Designing a minibinder against a DUF3850 protein

The surface our binder covers is a patchwork of helix, strand and loop, where nonpolar side chains lie beside polar and charged ones. It belongs to a DUF3850 domain-containing protein from Caudoviricetes. All structures and binding effects here are model predictions, not experimental measurements.

Here is the target: MKKHEIKIYPLYFSQVCYGLKKAELRINDRNYQIGELVCMKEYNPDTKSYTGNFVTIEITMVNDVSDFTNVNNQVMFSFNVLNIQQPQKSIGLLSEL

And here is the starting binder, 90 residues long: NMIRFMRLMLRAQRAFESGNWDELFEILKELRDAFIELRAADPDGKSREFQQLKAQLLVLVVEIFVSMRGMPGFEDLKRILREIRREILQ

Predicted starting complex, target first:
């Protein structure tokens, strides 16, 4: 089973972990498919470093959205969260809600 | 402000998941207006927080549109989604 790694900014990481972000827009240069795993590694752009937090998701649906976004080869993939690893608390706007 | 914008997006997500299309339409109109207001407050495009919220709004709009594009009707909803897309992408 193929496993991808991507960086994710702290705001989006928090949204994924709280179940508020259930889809991702990407250029489909990796041929994302249903059943593949994605490790989303939290990356702090202010410190230019990974925080050590990550979430593993499983892709449940892939939709070509190029016609709507006017970006060639763009898909939206939907996902379920499988595993969350948070040795450190995430920083983001969601924590203010 | 950005917190109000986030709350609007959460309300839109809940209305969408509940199938409350009339409420979703009203919230999307509020989101359009709130987005325009936030963009005007950051005319140089330097706020990372605004750029992140803009990207998040696009994901939400695409998610709703993909769900609805095969459904007959809902022309007002489809129209507001396209309008928000246009505001984001300009």
């Amino acid at each position: 089973m193929k496993k991808h790694e991507i960086k994710i900014y702290p705001l989006y990481f928090s949204q994924v972990c709280y179940g508020l972000k259930k889809a991702e827009l990407r250029i489909n240069d990796r041929n994302y498919q249903i059943g593949e795993l994605v490790c989303m590694k939290e990356y702090n752009p202010d410190t230019k470093s990974y925080t050590g937090n990550f979430v593993t998701i499983e892709i449940t649906m892939v939709n070509d959205v190029s016609d709507f976004t006017n970006v060639n080869n763009q898909v939206m993939f939907s996902f379920n969260v499988l595993n969350i690893q948070q040795p450190q608390k995430s920083i983001g706007l969601l924590s203010e809600l | 402000n950005m917190i109000r914008f986030m709350r609007l997006m959460l309300r839109a997500q809940r209305a969408f998941e509940s199938g409350n299309w009339d409420e979703l339409f009203e919230i999307l109109k509020e989101l359009r207006d709130a987005f325009i207001e936030l963009r005007a407050a950051d005319p140089d495009g330097k706020s990372r927080e605004f750029q992140q919220l803009k990207a998040q709004l696009l994901v939400l709009v695409v998610e709703i549109f993909v769900s609805m594009r095969g459904m007959p009707g809902f022309e007002d909803l489809k129209r507001i989604l396209r309008e928000i897309r246009r505001e984001i992408l300009q």

At the start, the binder's third helix makes most of the contacts, running from the target's Y12 and Q15 across L25 and M76 to F68, while its first and fourth helices add others. Each round alters the best design so far, which we call the reference.

Round 1 makes the change F65Y in the binder's third helix, where the phenylalanine rests against the target's F68. The change is predicted to stabilize the complex, and it becomes the reference. Tyrosine keeps the ring contact and adds a hydrogen bond to the target's D67, although the binder's M2 loses touch with the target's L93. The likely benefit is the hydroxyl, which offers a carboxylate a partner without giving up aromatic packing.

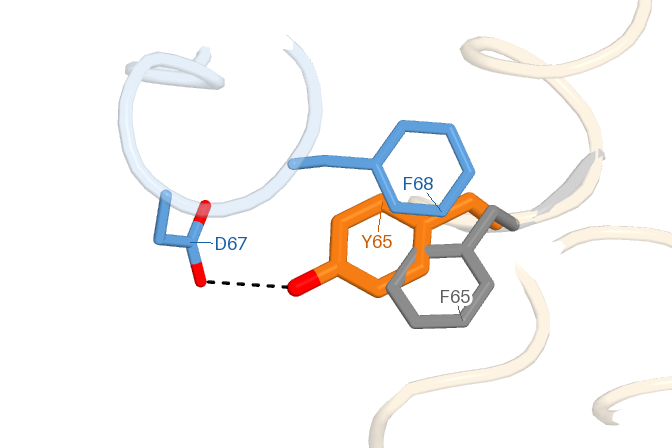
F65Y beside the target's D67 and F68, with the old side chain in gray, the new one in orange and target residues in blue. In every panel, a dashed line is a polar contact in that particular model; the text follows the consensus of the predictions, so the two can differ.

Round 2 tries V66A, one turn along, where the valine sits against the target's N63 and M76. This is predicted to destabilize the complex severely, and the reference stands. The model can no longer place the binder with confidence. Alanine is probably too small to fill the space against the methionine.

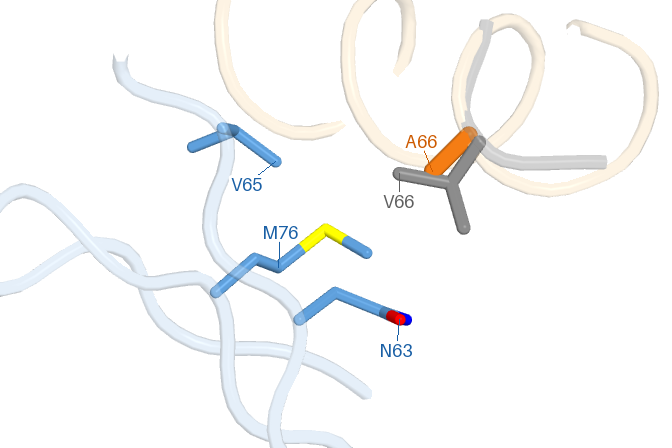
V66A with the target's N63, V65 and M76.

In round 3 the change is L58H, at a leucine that leans on the target's L25. The prediction is a less stable complex, so leucine stays. Histidine still reaches L25, but its polar ring is presumably a poorer match for a hydrocarbon side chain.

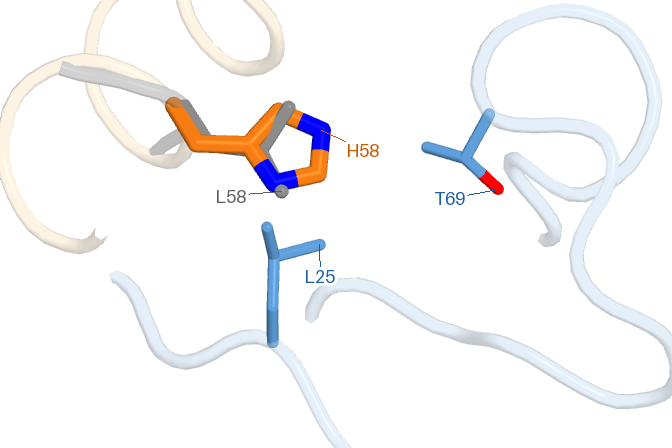
L58H with the target's L25 and T69.

Round 4 brings Q52Y. This glutamine lies against the target's Y9 and Y12, and its backbone forms a hydrogen bond to Y12. Predicted stability is essentially unchanged, and we keep the reference. Tyrosine preserves those interactions and also touches the target's L11, so an extra contact does not necessarily bring a gain.

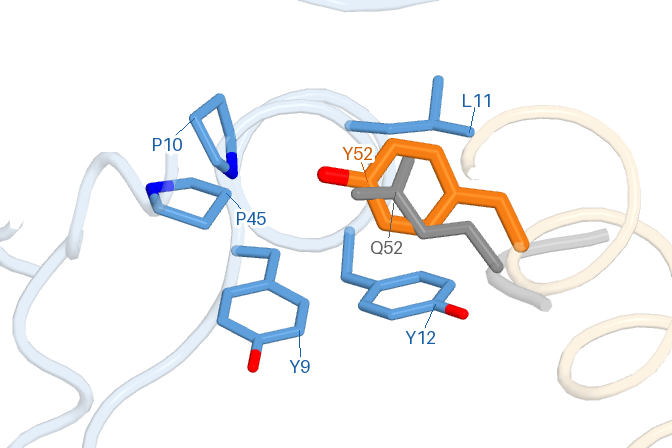
Q52Y among the target's Y9, P10, L11, Y12 and P45.

Round 5 pairs Q52D, at that same glutamine, with R82Y in the fourth helix, where the arginine has no lasting contact with the target. Together they are predicted to stabilize the complex, and both enter the reference. D52 gives up the target's Y9 but adds a side-chain hydrogen bond to Y12, while Y82 settles against the target's F68. Elsewhere, the binder's Y65 now packs against D67, and its V59 and V66 slip away from A23 and M76, respectively. Either the new hydrogen bond or the new aromatic contact could explain the gain.

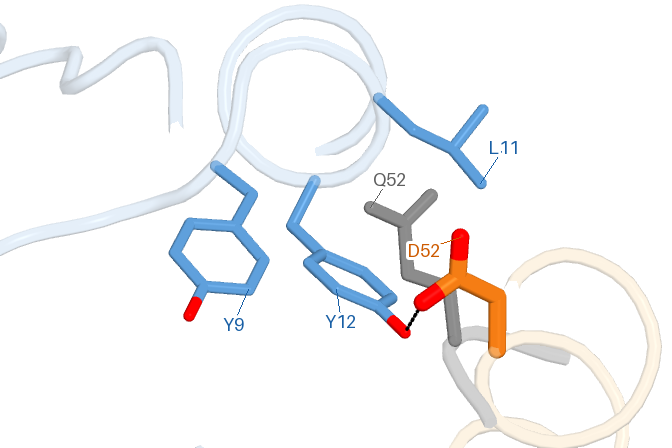
Q52D with the target's Y9, L11 and Y12.

Round 6 tests V62Y. This valine sits in the middle of the third helix's contact face, surrounded by the target's L25, V65, F68 and M76. A large destabilization is predicted, and the change is dropped. No reliable bound arrangement emerges, most likely because a hollow that suits valine has no room for a tyrosine ring.

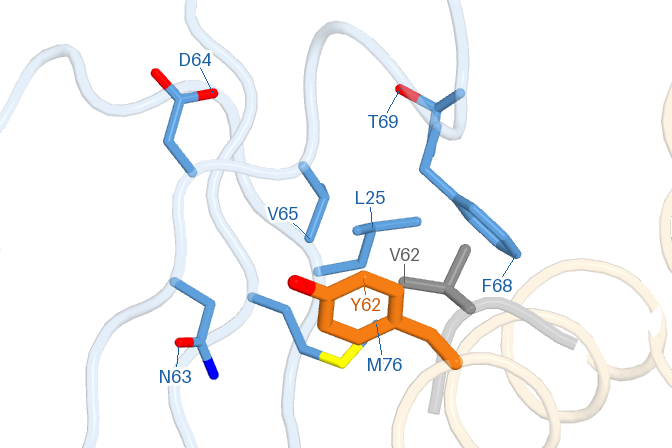
V62Y amid the target's L25, V65, F68, M76 and neighboring residues.

Round 7 combines A55I and Y65D. The alanine only grazes the target's Y12, while the tyrosine hydrogen-bonds to D67 and lies against both D67 and F68. The pair is predicted to destabilize the complex greatly, and neither is kept. The binder's position becomes uncertain. Aspartate removes the ring and would put a negative charge near D67, and isoleucine may crowd Y12, but we cannot divide the blame.

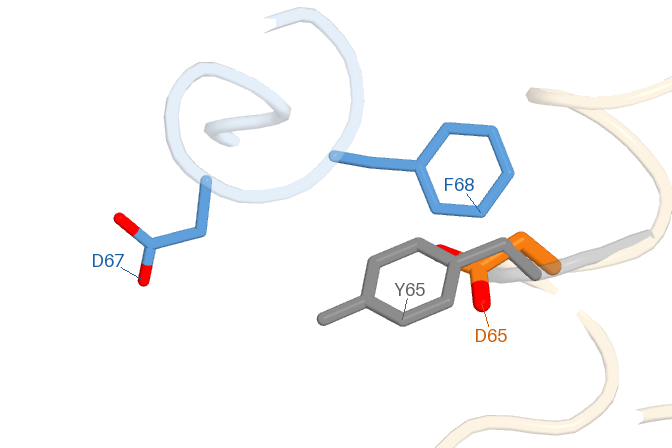
Y65D beside the target's D67 and F68.

Round 8 makes L53I, at a third-helix leucine with no consistent target contact. The complex is predicted to be about as stable as before, and the reference is unchanged. Isoleucine does not engage the target either, which probably explains the indifference.

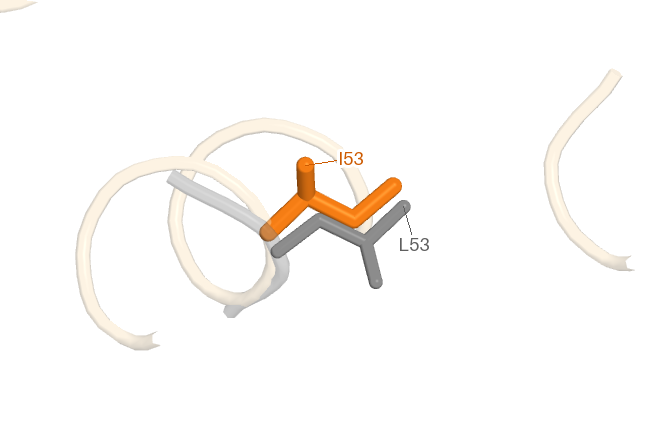
L53I, with no target residue near enough to draw.

Round 9 tries E49A, at a glutamate earlier in that helix that also lacks a regular partner on the target. The model predicts no real difference in stability, so glutamate stays. Alanine finds no partner, and the lost charge seems to matter little here.

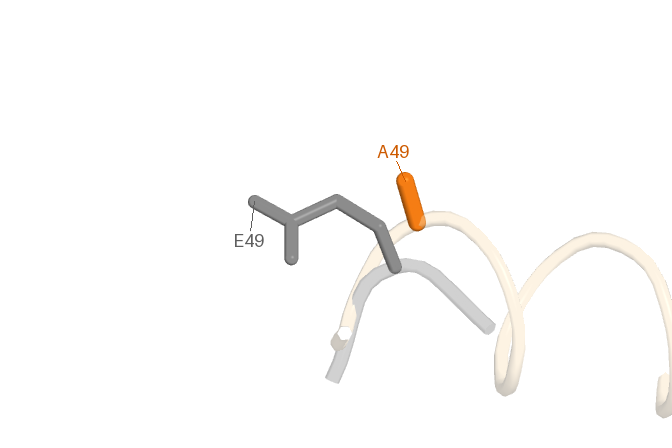
E49A, with no target residue close enough to be shown.

In round 10 we have V59I and R85M. The valine touches the target's L25, and the arginine, in the fourth helix, lies against F68 and hydrogen-bonds to its backbone. These changes are predicted to destabilize the complex sharply, and both are discarded. I59 merely brushes the target's K21 and M76, while M85 touches F68 and T69 but cannot supply the hydrogen bond. The target's D67 also loses its packing with the binder's Y65 and a salt bridge with the binder's R69. Poor fit at 59, lost polar interactions, or both may be responsible.

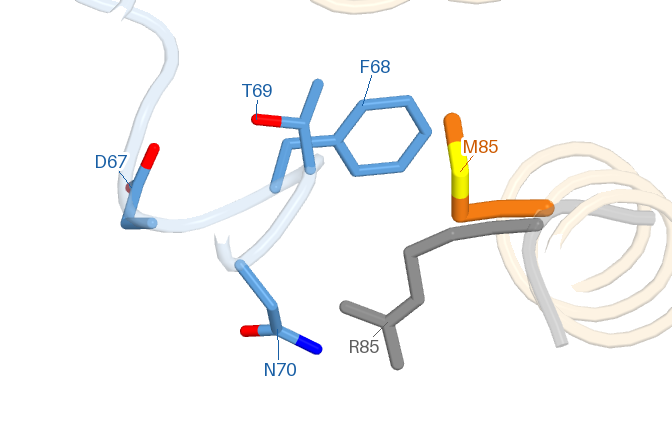
R85M with the target's D67, F68, T69 and N70.

Round 11 applies Y65F, taking the hydroxyl off the tyrosine that engages the target's D67 and F68. This is predicted to destabilize the complex, so tyrosine remains. Phenylalanine keeps only the F68 contact. Mirroring round 1, the result supports the inference that reaching D67 is what makes tyrosine preferable.

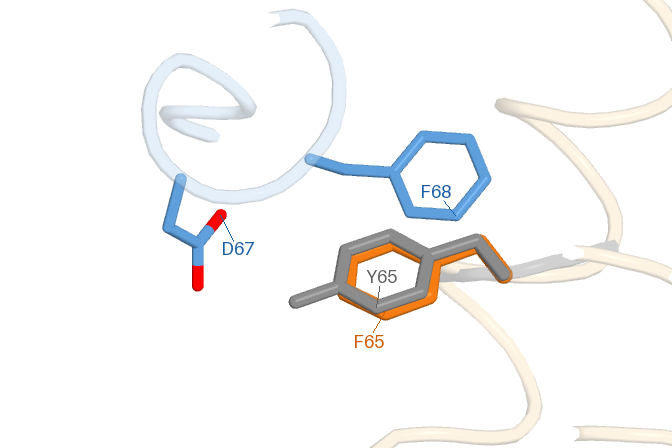
Y65F next to the target's D67 and F68.

Round 12 joins Q56A with V66A. The glutamine rests on the target's Y12 and hydrogen-bonds to Q15, and the valine currently touches N63. Predicted stability falls steeply, and the reference holds. Both alanines are left with only glancing contacts, A56 with Y12 and Q15 and A66 with M76, and the binder's E63 loses the target's A23. Since V66A alone was very damaging in round 2, this tells us little about the separate cost of Q56A.

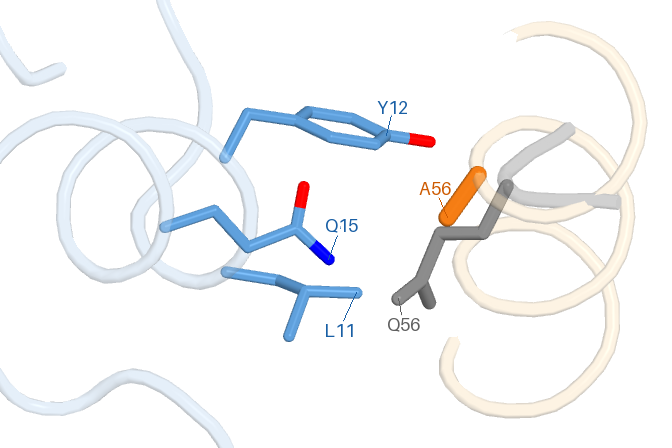
Q56A with the target's L11, Y12 and Q15.

Round 13 makes V59L, at the valine touching the target's L25. The model predicts that this stabilizes the complex, and leucine joins the reference. It reaches the target's A23 and M76 as well as L25, and the binder's V66 regains M76. Leucine branches farther from the backbone than valine or isoleucine, which may let it spread across this nonpolar patch. The isoleucine of round 10 fell short of that, though it came with a second change.

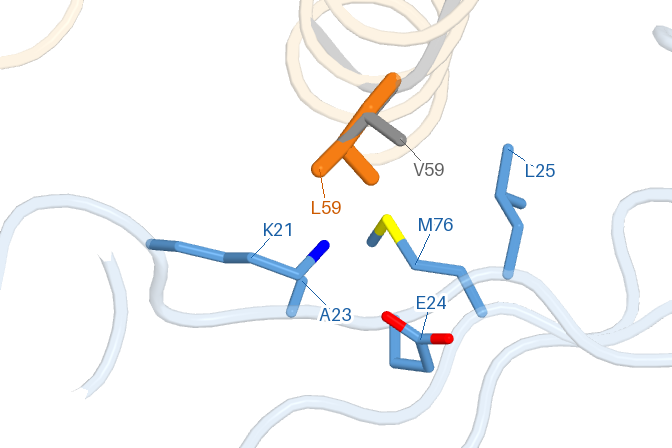
V59L with the target's K21, A23, E24, L25 and M76.

Round 14 introduces Q56M and R85F. The glutamine hydrogen-bonds to the target's Q15 and the arginine to the backbone of F68, and they lie against Y12 and F68, respectively. The combination is predicted to destabilize the complex and is set aside. M56 hardly reaches Y12 or Q15, while F85 touches F68 and T69. Both hydrogen bonds are gone, and nonpolar bulk apparently does not compensate, though we cannot say which change matters more.

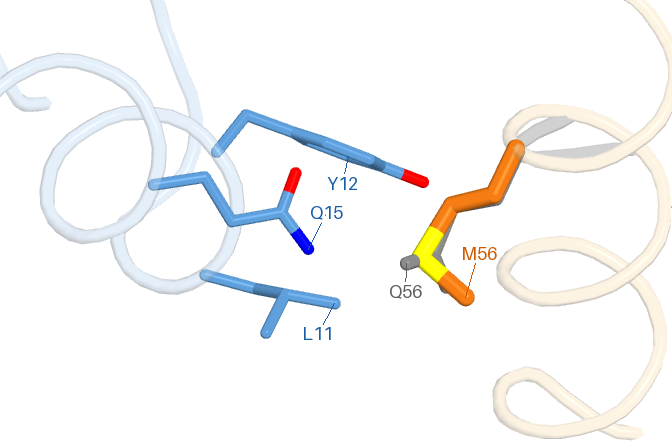
Q56M with the target's L11, Y12 and Q15.

Round 15 tests L81F, at a fourth-helix leucine in contact with the target's F68. A less stable complex is predicted, and leucine is retained. Phenylalanine touches the same residue, so the contacts do not explain the loss. One possibility is that the space around F68 is already too crowded for another ring.

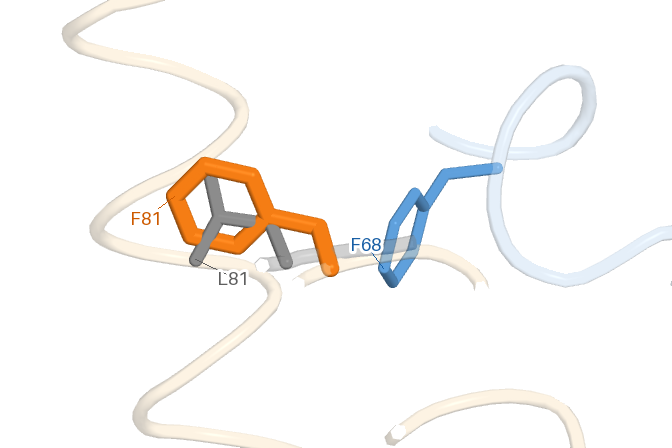
L81F beside the target's F68.

Round 16 combines L58F with L89Q. The first leucine lies against the target's L25, and the second, near the binder's C-terminus, just skims T69 and N70. The pair is predicted to stabilize the complex and becomes the reference. F58 spans the target's L25 and T69, while Q89 hydrogen-bonds to the backbone of T69. Unlike the histidine of round 3, phenylalanine offers a fully nonpolar ring, but the gain could come from either change or both.

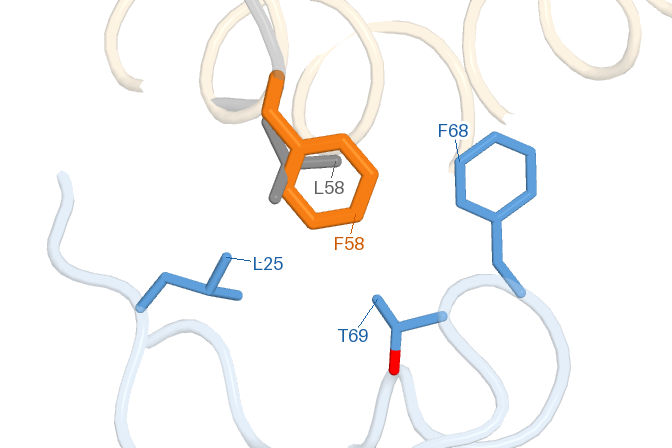
L58F with the target's L25, F68 and T69.

That reference is the best design overall. It carries Q52D, L58F, V59L, F65Y, R82Y and L89Q, and is predicted to form a far more stable complex than the starting design, with a confidently modelled interface.

Here is its sequence: NMIRFMRLMLRAQRAFESGNWDELFEILKELRDAFIELRAADPDGKSREFQDLKAQLFLLVVEIYVSMRGMPGFEDLKRILYEIRREIQQ

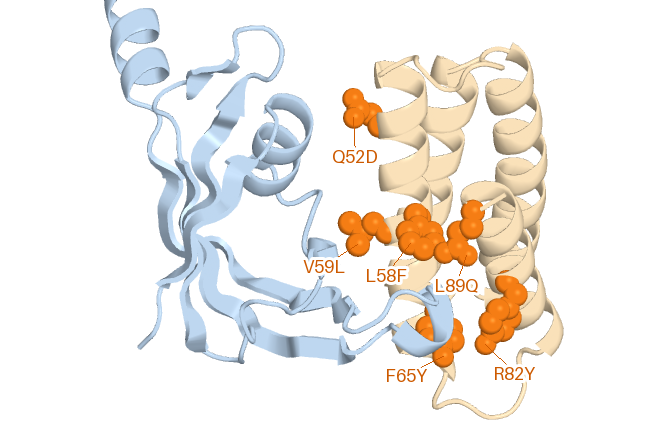
The whole final complex, with the target in pale blue, the binder in pale orange and the side chains that differ from the start as orange spheres.

So what does this target want? The predictions favor a closely fitted nonpolar center over its A23, L25, V65, F68 and M76. On the binder, that means leucine at 59, compact valines at 62 and 66, and a nonpolar side chain at 58, with phenylalanine favored in the company of Q89. The target's F68 gathers the binder's V61, V62, Y65, L81, Y82 and R85 around it.

At the edges, the predictions favor polar partners. The clearest case is the binder's Y65, with a ring for F68 and a hydroxyl for D67. The best design also pairs its D52 with the target's Y12, Q56 with Q15, R85 with the F68 backbone and Q89 with the T69 backbone, though changes to or from these residues mattered only in combinations. The binder's E17, R48 and R69, never varied, form modelled salt bridges with the target's K22, D46 and D67.

The predictions argue against shrinking binder position 66 to alanine, putting a ring at 62 or 81, placing histidine at 58 or removing the hydroxyl at 65. Less directly, they discourage an acid at 65 and nonpolar replacements at 56 and 85. The changes tried at 49 and 53, which lack steady target contacts, make no predicted difference.